# Fitting a minibinder to Rcas_0037

The binder covers two helical stretches and their neighbouring loops on the UPF0758 protein Rcas_0037 from Roseiflexus castenholzii. This surface mixes aliphatic side chains with acidic and basic ones.

Target sequence: MTDYHIRIRELPATDKPRERLRASGAAALADAELLAILLRVGVEGVNAIQLAQQLLVEFGGWSGLQRAGFEELAQRRGMGEAKTAQLKAALEIGRRLLLASGEERFQIRSPTDAAQLMQIEMSHLDQEQLRAICLDTKNRVQKIQTVYVGSLNASMVRIGEVFKEAIRLNSASIIVVHNHPSGDPTPSPEDIVVTRQMIEAGRLLDIDVLDHLVIGNGRFVSMRERGLAFIKP

Starting binder sequence: MPKGKKITKEEFFELYNESSPEKQKILDELGKLAFGEPGLSKEFKERVQRKLMKFIEKNPKDKRNQ

Backbone model:
């Protein structure tokens, strides 16, 4: 069991993260200091910085806070509905900023670029999800669409649903991404079958399937780079 | 297939039934988009319909057109 109060004492001695943000910029602040600004106040016996650190440790950092349900967070001592709404809203704003950068400036030049875009959210999911990254003609991200939640197999994946959003956005291509909750990104035989179907459907729809990424824990596999379902020249 | 003649329902079902399960699934799923999905442009639907007709008329045994 971790002694959280001892770890909190390792933070900077100042209890004025708003003033540090103004003086030194947001990048200079620790995660707990940023979160403390969002929470504004602590609870009796625990200041906002200590509360923020407790939340970060308990939930496993920003990604764990993002995965946590609203009710789960709101029931935590020191949180409640108002602080939970503020935290969830801030995390969603951050997610939208990441996507907006990808949609406007972020070009996918490699499988690593796509994996970095998706890794934070998908590597910790407790169910498989299939998502489509919709790309324009310059490989800029237009949208990331969750297509399917549940065990990935050929009989359950609706091929038309994979492409629906790309069709509506007039996308040039997509990258398909799914996670393995086990943490092992090794593609299954079903992943290969589904990918072949999506590639063929994409040819008919004039929407290229550029790759299929399998997200594990801290790692990923590009099926195109491994020559799985994708045909070399 | 001559341009001025559409295949019959019977001819379509024969080509469909001769197709692999994988080809049949693609035809089913994209057919729903091309013939039934509201909100897609007419031009897009017509383009996909033409491609599906060519797709069903290709050699059904050879998914390996590489």

All structures and outcomes here are computed predictions, not experimental measurements. Positions 1 to 66 refer to the binder, and residues numbered above 150 belong to the target. Each candidate is made from, and compared with, the parent sequence, meaning the best design so far.

## Helices 2 and 3 and the loop between them

What follows from E to D at position 37, in the loop, with V to I at position 48, in helix 3?

Result: Predicted affinity is about unchanged, and the parent sequence stays. The shorter D37 keeps the salt bridge to target K164, while I48 rests against L205 as valine does. Both replacements preserve the original chemistry.

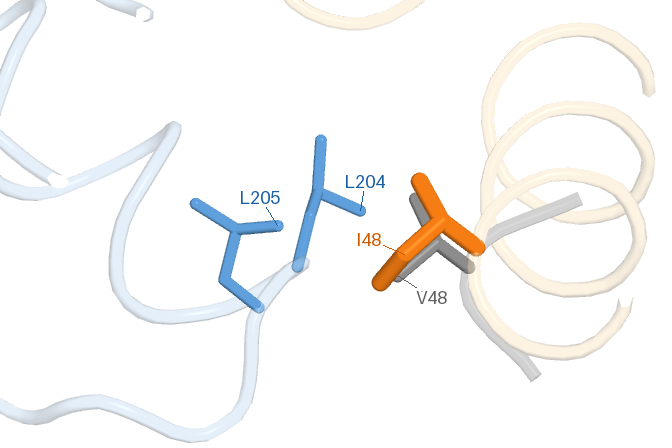
V to I at position 48, with the old side chain gray, the new one orange, and target L204 and L205 blue. Dashes in these pictures mark polar contacts in a single prediction; the text goes by what most predictions agree on, which may be fewer bonds.

What if L to M at position 30, in helix 2, accompanies E to D at position 37?

Result: The pair is predicted to be harmless but is not kept. M30 retains leucine's contacts with A201, L204 and L205 and also reaches I159, so this nonpolar patch appears to accept either side chain. This time D37 loses the bridge to K164.

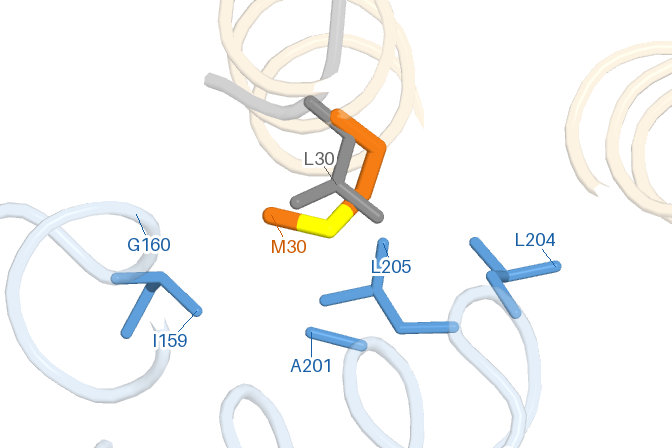
L to M at position 30, with target I159, A201, L204 and L205.

How does F to M at position 55, in helix 3, fare?

Result: Predicted affinity increases greatly, and this candidate becomes the parent sequence. F55 lies against E200 and L204, whereas M55 meets R203 and L204. The binder shifts, bringing I26 onto A201 and F44 onto K164, while R47 gives up its salt bridge to D206. The benefit may come from this reseating more than from a preference for methionine itself.

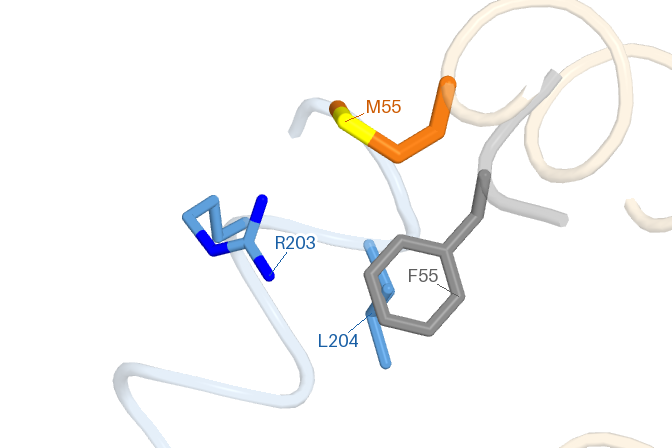
F to M at position 55 beside target R203 and L204, with the old binder superimposed on the new pose.

Within the loop, what comes of E to Q at position 37 and L to Y at position 40?

Result: The candidate is a poorer predicted binder and is set aside. Neutral Q37 loses both the bridge to K164 and the unfavorable proximity to E161. Y40 settles against K164, which leucine only grazes. Since an earlier candidate tolerates losing that bridge, the bulky tyrosine may contribute, but neither replacement is tested alone.

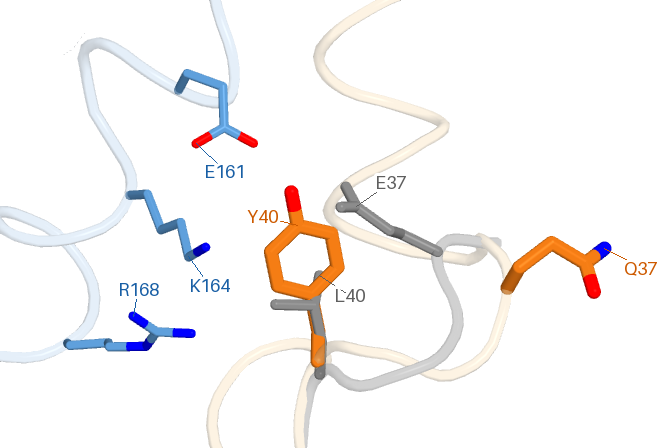
L to Y at position 40 and E to Q at position 37, with target E161, K164 and R168.

What does L to K at position 30 do?

Result: It is predicted to destabilize the complex severely and is dropped. L30 sits against L204 and L205, but with lysine the binder cannot be placed reliably. Methionine is tolerated here, so the likely cost is putting a charge against a nonpolar patch.

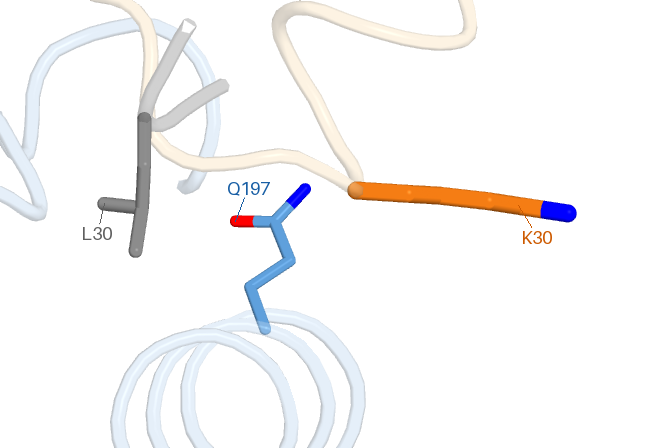
L to K at position 30 and target Q197, with the old binder superimposed on the new pose.

How does helix 3 respond to F to L at position 44 and K to I at position 54?

Result: Predicted affinity decreases, so the parent sequence stands. F44 spans K164, I167 and R168, while the smaller leucine touches only R168. I54 cannot reproduce lysine's salt bridge to D206, and the E37 bridge to K164 also disappears. Either replacement could be responsible.

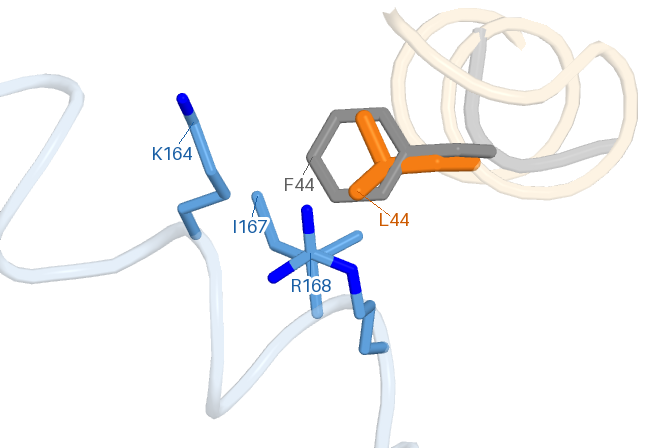
F to L at position 44, with target K164, I167 and R168.

## Around the target stretch from R158 to N170

What is the effect of E to V at position 29, L to Y at position 33 and L to W at position 52?

Result: This candidate is predicted to bind far more weakly and is discarded. On helix 2, V29 presses on I159 and G160, which glutamate only brushes. Where L33 lies against G160 and K164, Y33 hydrogen bonds to their backbone and reaches I167 and L205. However, the binder shifts, and W52 in helix 3 loses leucine's contact with L204. The larger rings may disturb the overall fit despite the added contacts.

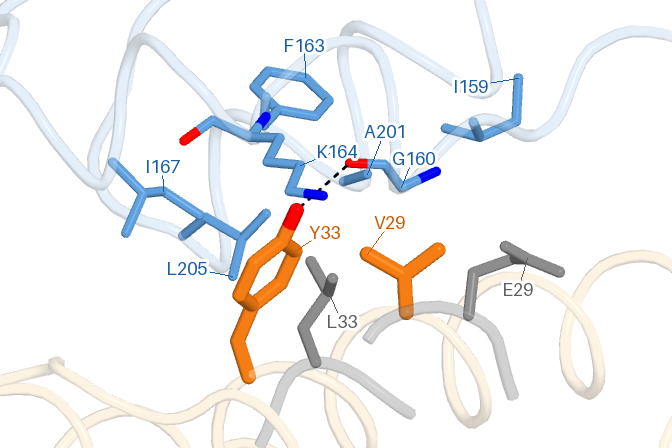
L to Y at position 33 and E to V at position 29, with target I159, G160, K164, I167 and L205.

What about I to M at position 26, L to Q at position 33 and F to Q at position 44?

Result: Together they are predicted to be very harmful, and none is kept. In the parent sequence, I26 on helix 2 covers Q197, E200 and A201, while L33 and F44 lie along the target helix containing K164. No dependable arrangement emerges for the candidate. Polar glutamine may be a poor substitute at position 33, though its share is uncertain.

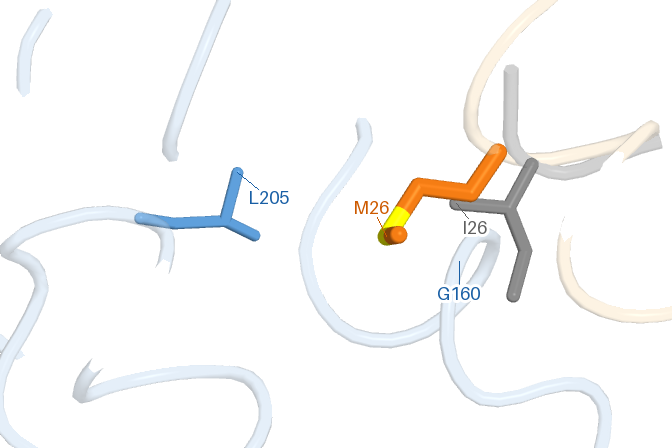
I to M at position 26 and target G160 and L205, with the old binder superimposed on the new pose.

How do E to D at position 29 and L to E at position 33 compare with the parent sequence?

Result: Predicted affinity decreases sharply, and the pair is dropped. The modelled complex is too uncertain to read contacts from. D29 merely shortens a lightly engaged acid, whereas E33 puts a charge where leucine covers G160, next to acidic E161. That makes position 33 the likelier cause.

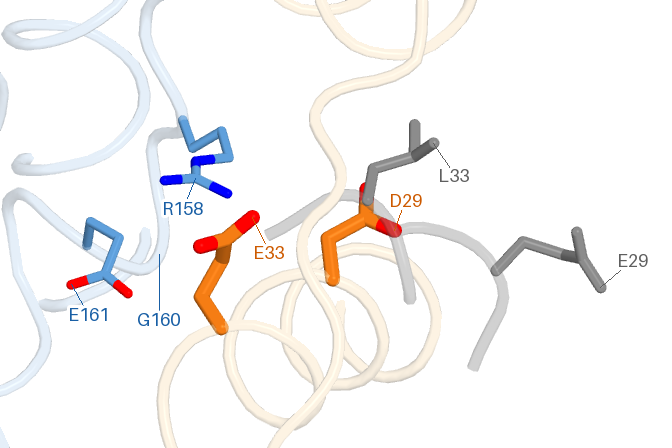
L to E at position 33 and E to D at position 29, with target R158, G160 and E161 and the old binder superimposed on the new pose.

What happens with R to N at position 47, K to Y at position 51 and Q to R at position 66?

Result: The candidate is a much poorer predicted binder and goes no further. On helix 3, R47 hydrogen bonds to the backbone of I167 and R168, but N47 makes no lasting contact. Y51 leans on L205 and D206 without lysine's hydrogen bond to the L205 backbone. Terminal position 66 has no steady partner in either form. The lost backbone bonds may matter, although their effects are not separated.

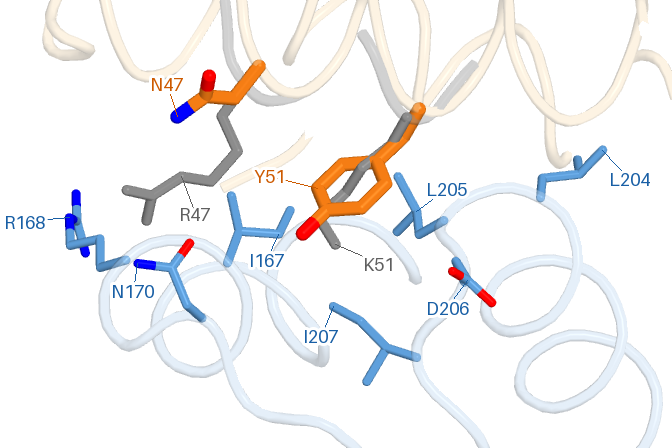
K to Y at position 51 and R to N at position 47, with target I167, R168, N170, L205 and D206.

Where do F to E at position 44 and R to V at position 47 lead?

Result: Predicted affinity holds roughly level, leaving the parent sequence in place. E44 trades phenylalanine's broad packing for contact and a salt bridge with R168. V47 loses arginine's contacts, while L40 moves onto I167 and R168, perhaps compensating. The R47 hydrogen bonds seem dispensable in this setting.

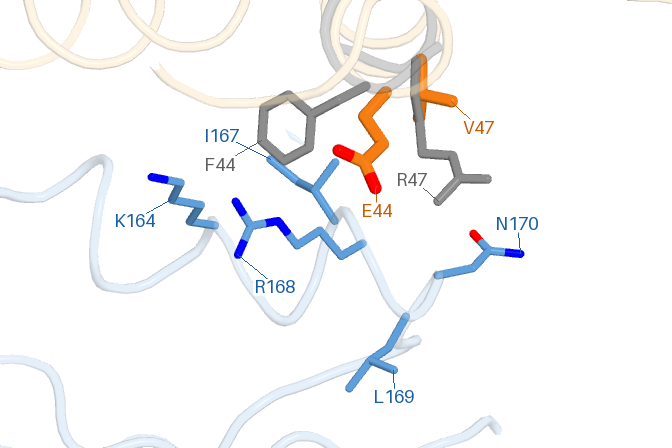
F to E at position 44 and R to V at position 47, with target K164, I167, R168 and N170.

What do E to W at position 29 and L to V at position 33 produce?

Result: They are predicted to destabilize the complex strongly and are left behind. The binder finds no well-defined position. Tryptophan may crowd R158 through G160, which E29 only skims, or the shorter valine may fail to cover G160 and K164 as leucine does.

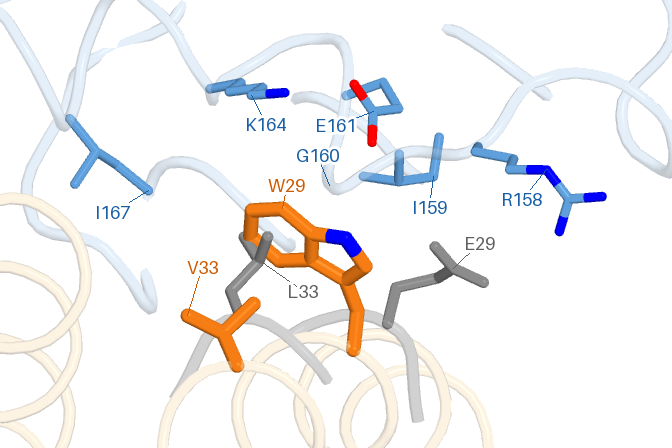
E to W at position 29 and L to V at position 33, with target R158, I159, G160 and K164.

## Across both target helices

How does a candidate with I to L at position 26, E to D at position 29 and R to K at position 47 perform?

Result: It is predicted to bind much more weakly and is not retained. L26 leaves Q197 and E200 for I159, L204 and L205, still touching A201. In the shifted complex, L30 loses L204 and L205, and L33 loses G160. D29 remains marginal, and K47 keeps the backbone bond to R168 but not I167. One reading is that L26 displaces L30, so even conservative replacements can rearrange an interface.

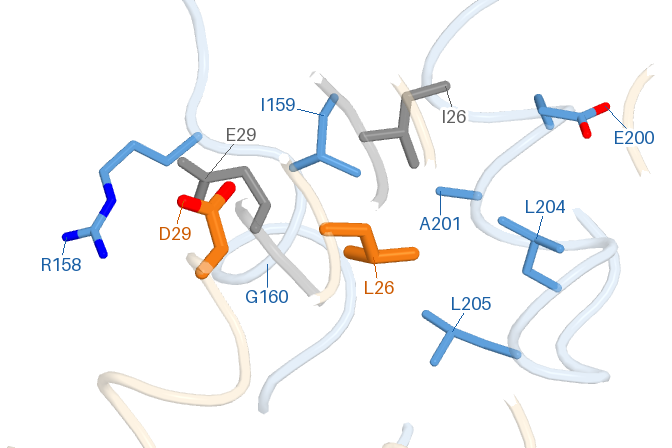
I to L at position 26 and E to D at position 29, with target R158, I159, A201, L204 and L205.

What follows from L to W at position 33, E to W at position 37 and V to Y at position 48?

Result: A large decrease in predicted affinity rules out the set. The original residues supply packing at G160 and K164, a salt bridge to K164 and contact with I167, respectively. Large aromatic rings may not fit these spaces, but the candidate yields no trustworthy structure to confirm it.

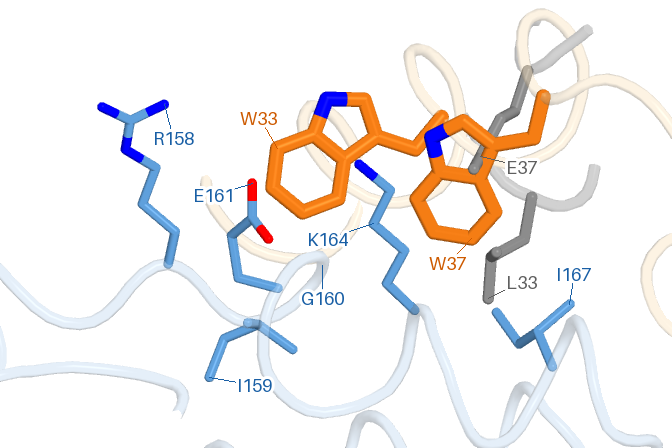
L to W at position 33 and E to W at position 37, with target G160, E161 and K164 and the old binder superimposed on the new pose.

What if V to Y at position 48 comes with K to L at position 51?

Result: This pair is predicted to be highly harmful and is rejected. The binder's placement is unresolved. Tyrosine may overfill valine's space beside I167, and leucine's side chain cannot donate lysine's hydrogen bond to the L205 backbone.

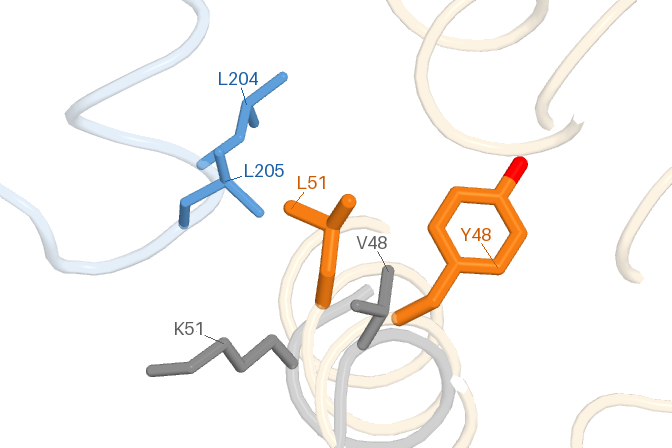
K to L at position 51 and V to Y at position 48, with target L204 and L205 and the old binder superimposed on the new pose.

How do E to D at position 29 and F to N at position 44 fare?

Result: The candidate is predicted to bind about as tightly, and the parent sequence remains. D29 gains a hydrogen bond to the I159 backbone. N44 keeps contact with I167 and R168 but leaves K164, and L40 again moves in. This tolerance suggests that D29 alone does not explain the earlier losses.

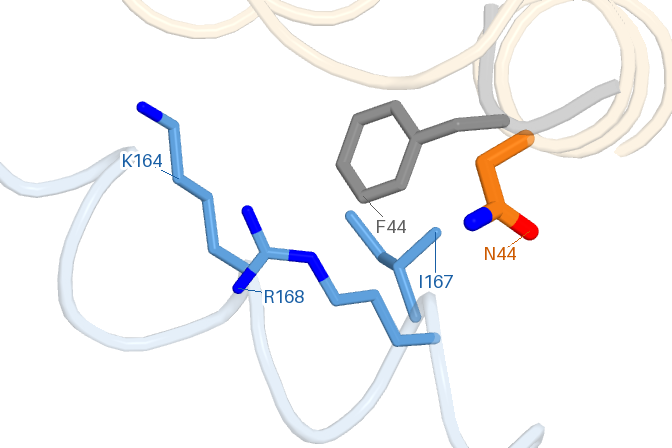
F to N at position 44, with target K164, I167 and R168.

## Along the target stretch from Q197 to I207

What comes of K to R at position 23, in helix 2, and K to R at position 51?

Result: Predicted affinity increases slightly, and both replacements enter the parent sequence. K23 touches L204 near the like-charged R203, while R23 keeps that packing and adds a salt bridge to E200. R51 retains the L205 backbone bond and adds hydrogen bonds to N170 and the backbone of S171 and D206. Arginine's broad array of donors plausibly suits these loops, though either replacement may supply the gain.

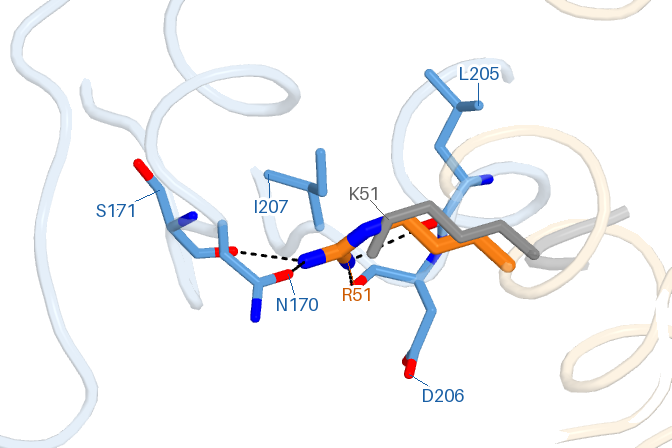
K to R at position 51, with target N170, S171, L205, D206 and I207.

What is the effect of I to V at position 26, R to N at position 47 and M to F at position 55?

Result: The candidate is a better predicted binder, and all three replacements are kept. V26 touches Q197, E200 and A201 just as isoleucine does. N47 holds onto I167 and its backbone but gives up R168 and N170. F55 covers R203 as well as methionine's partner, L204. These modest differences do not clearly explain the gain.

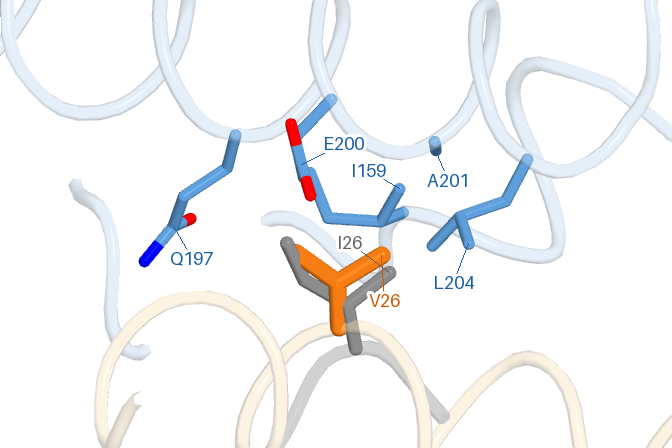
I to V at position 26, with target I159, Q197, E200, A201 and L204.

## The whole interface

This last candidate is the best overall and is predicted to bind far more tightly than the start. It differs by R23, V26, N47 and R51, with position 55 back at phenylalanine.

Final binder sequence: MPKGKKITKEEFFELYNESSPERQKVLDELGKLAFGEPGLSKEFKENVQRRLMKFIEKNPKDKRNQ

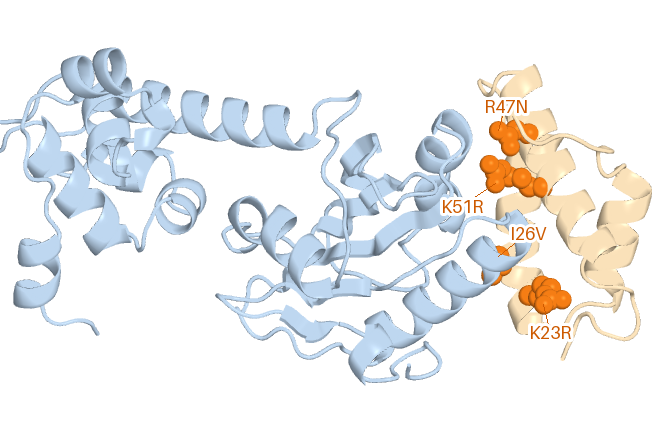
The final complex, with the target pale blue, the binder pale orange and side chains that differ from the start as orange spheres.

The predictions favor a center of modestly sized nonpolar side chains: valine or isoleucine at position 26 against A201, leucine or methionine at 30 against L204 and L205, L33 over G160 and K164, V48 against I167 and L52 against L204. Position 55 also covers L204, and whether methionine or phenylalanine serves better appears to depend on the surrounding sequence.

Around that center, they favor long, positively charged side chains: R23 toward E200, R51 donating hydrogen bonds around N170 and L205, and K54 and K58 toward D206. Positions 44 and 47 are more permissive, accepting quite different side chains in some combinations.

The clearest thing to avoid is lysine at position 30. The predictions also disfavor replacing L33, putting tyrosine at 48, or exchanging the basic residue at 51 for tyrosine or leucine, although each of those warnings rests on candidates with several replacements at once.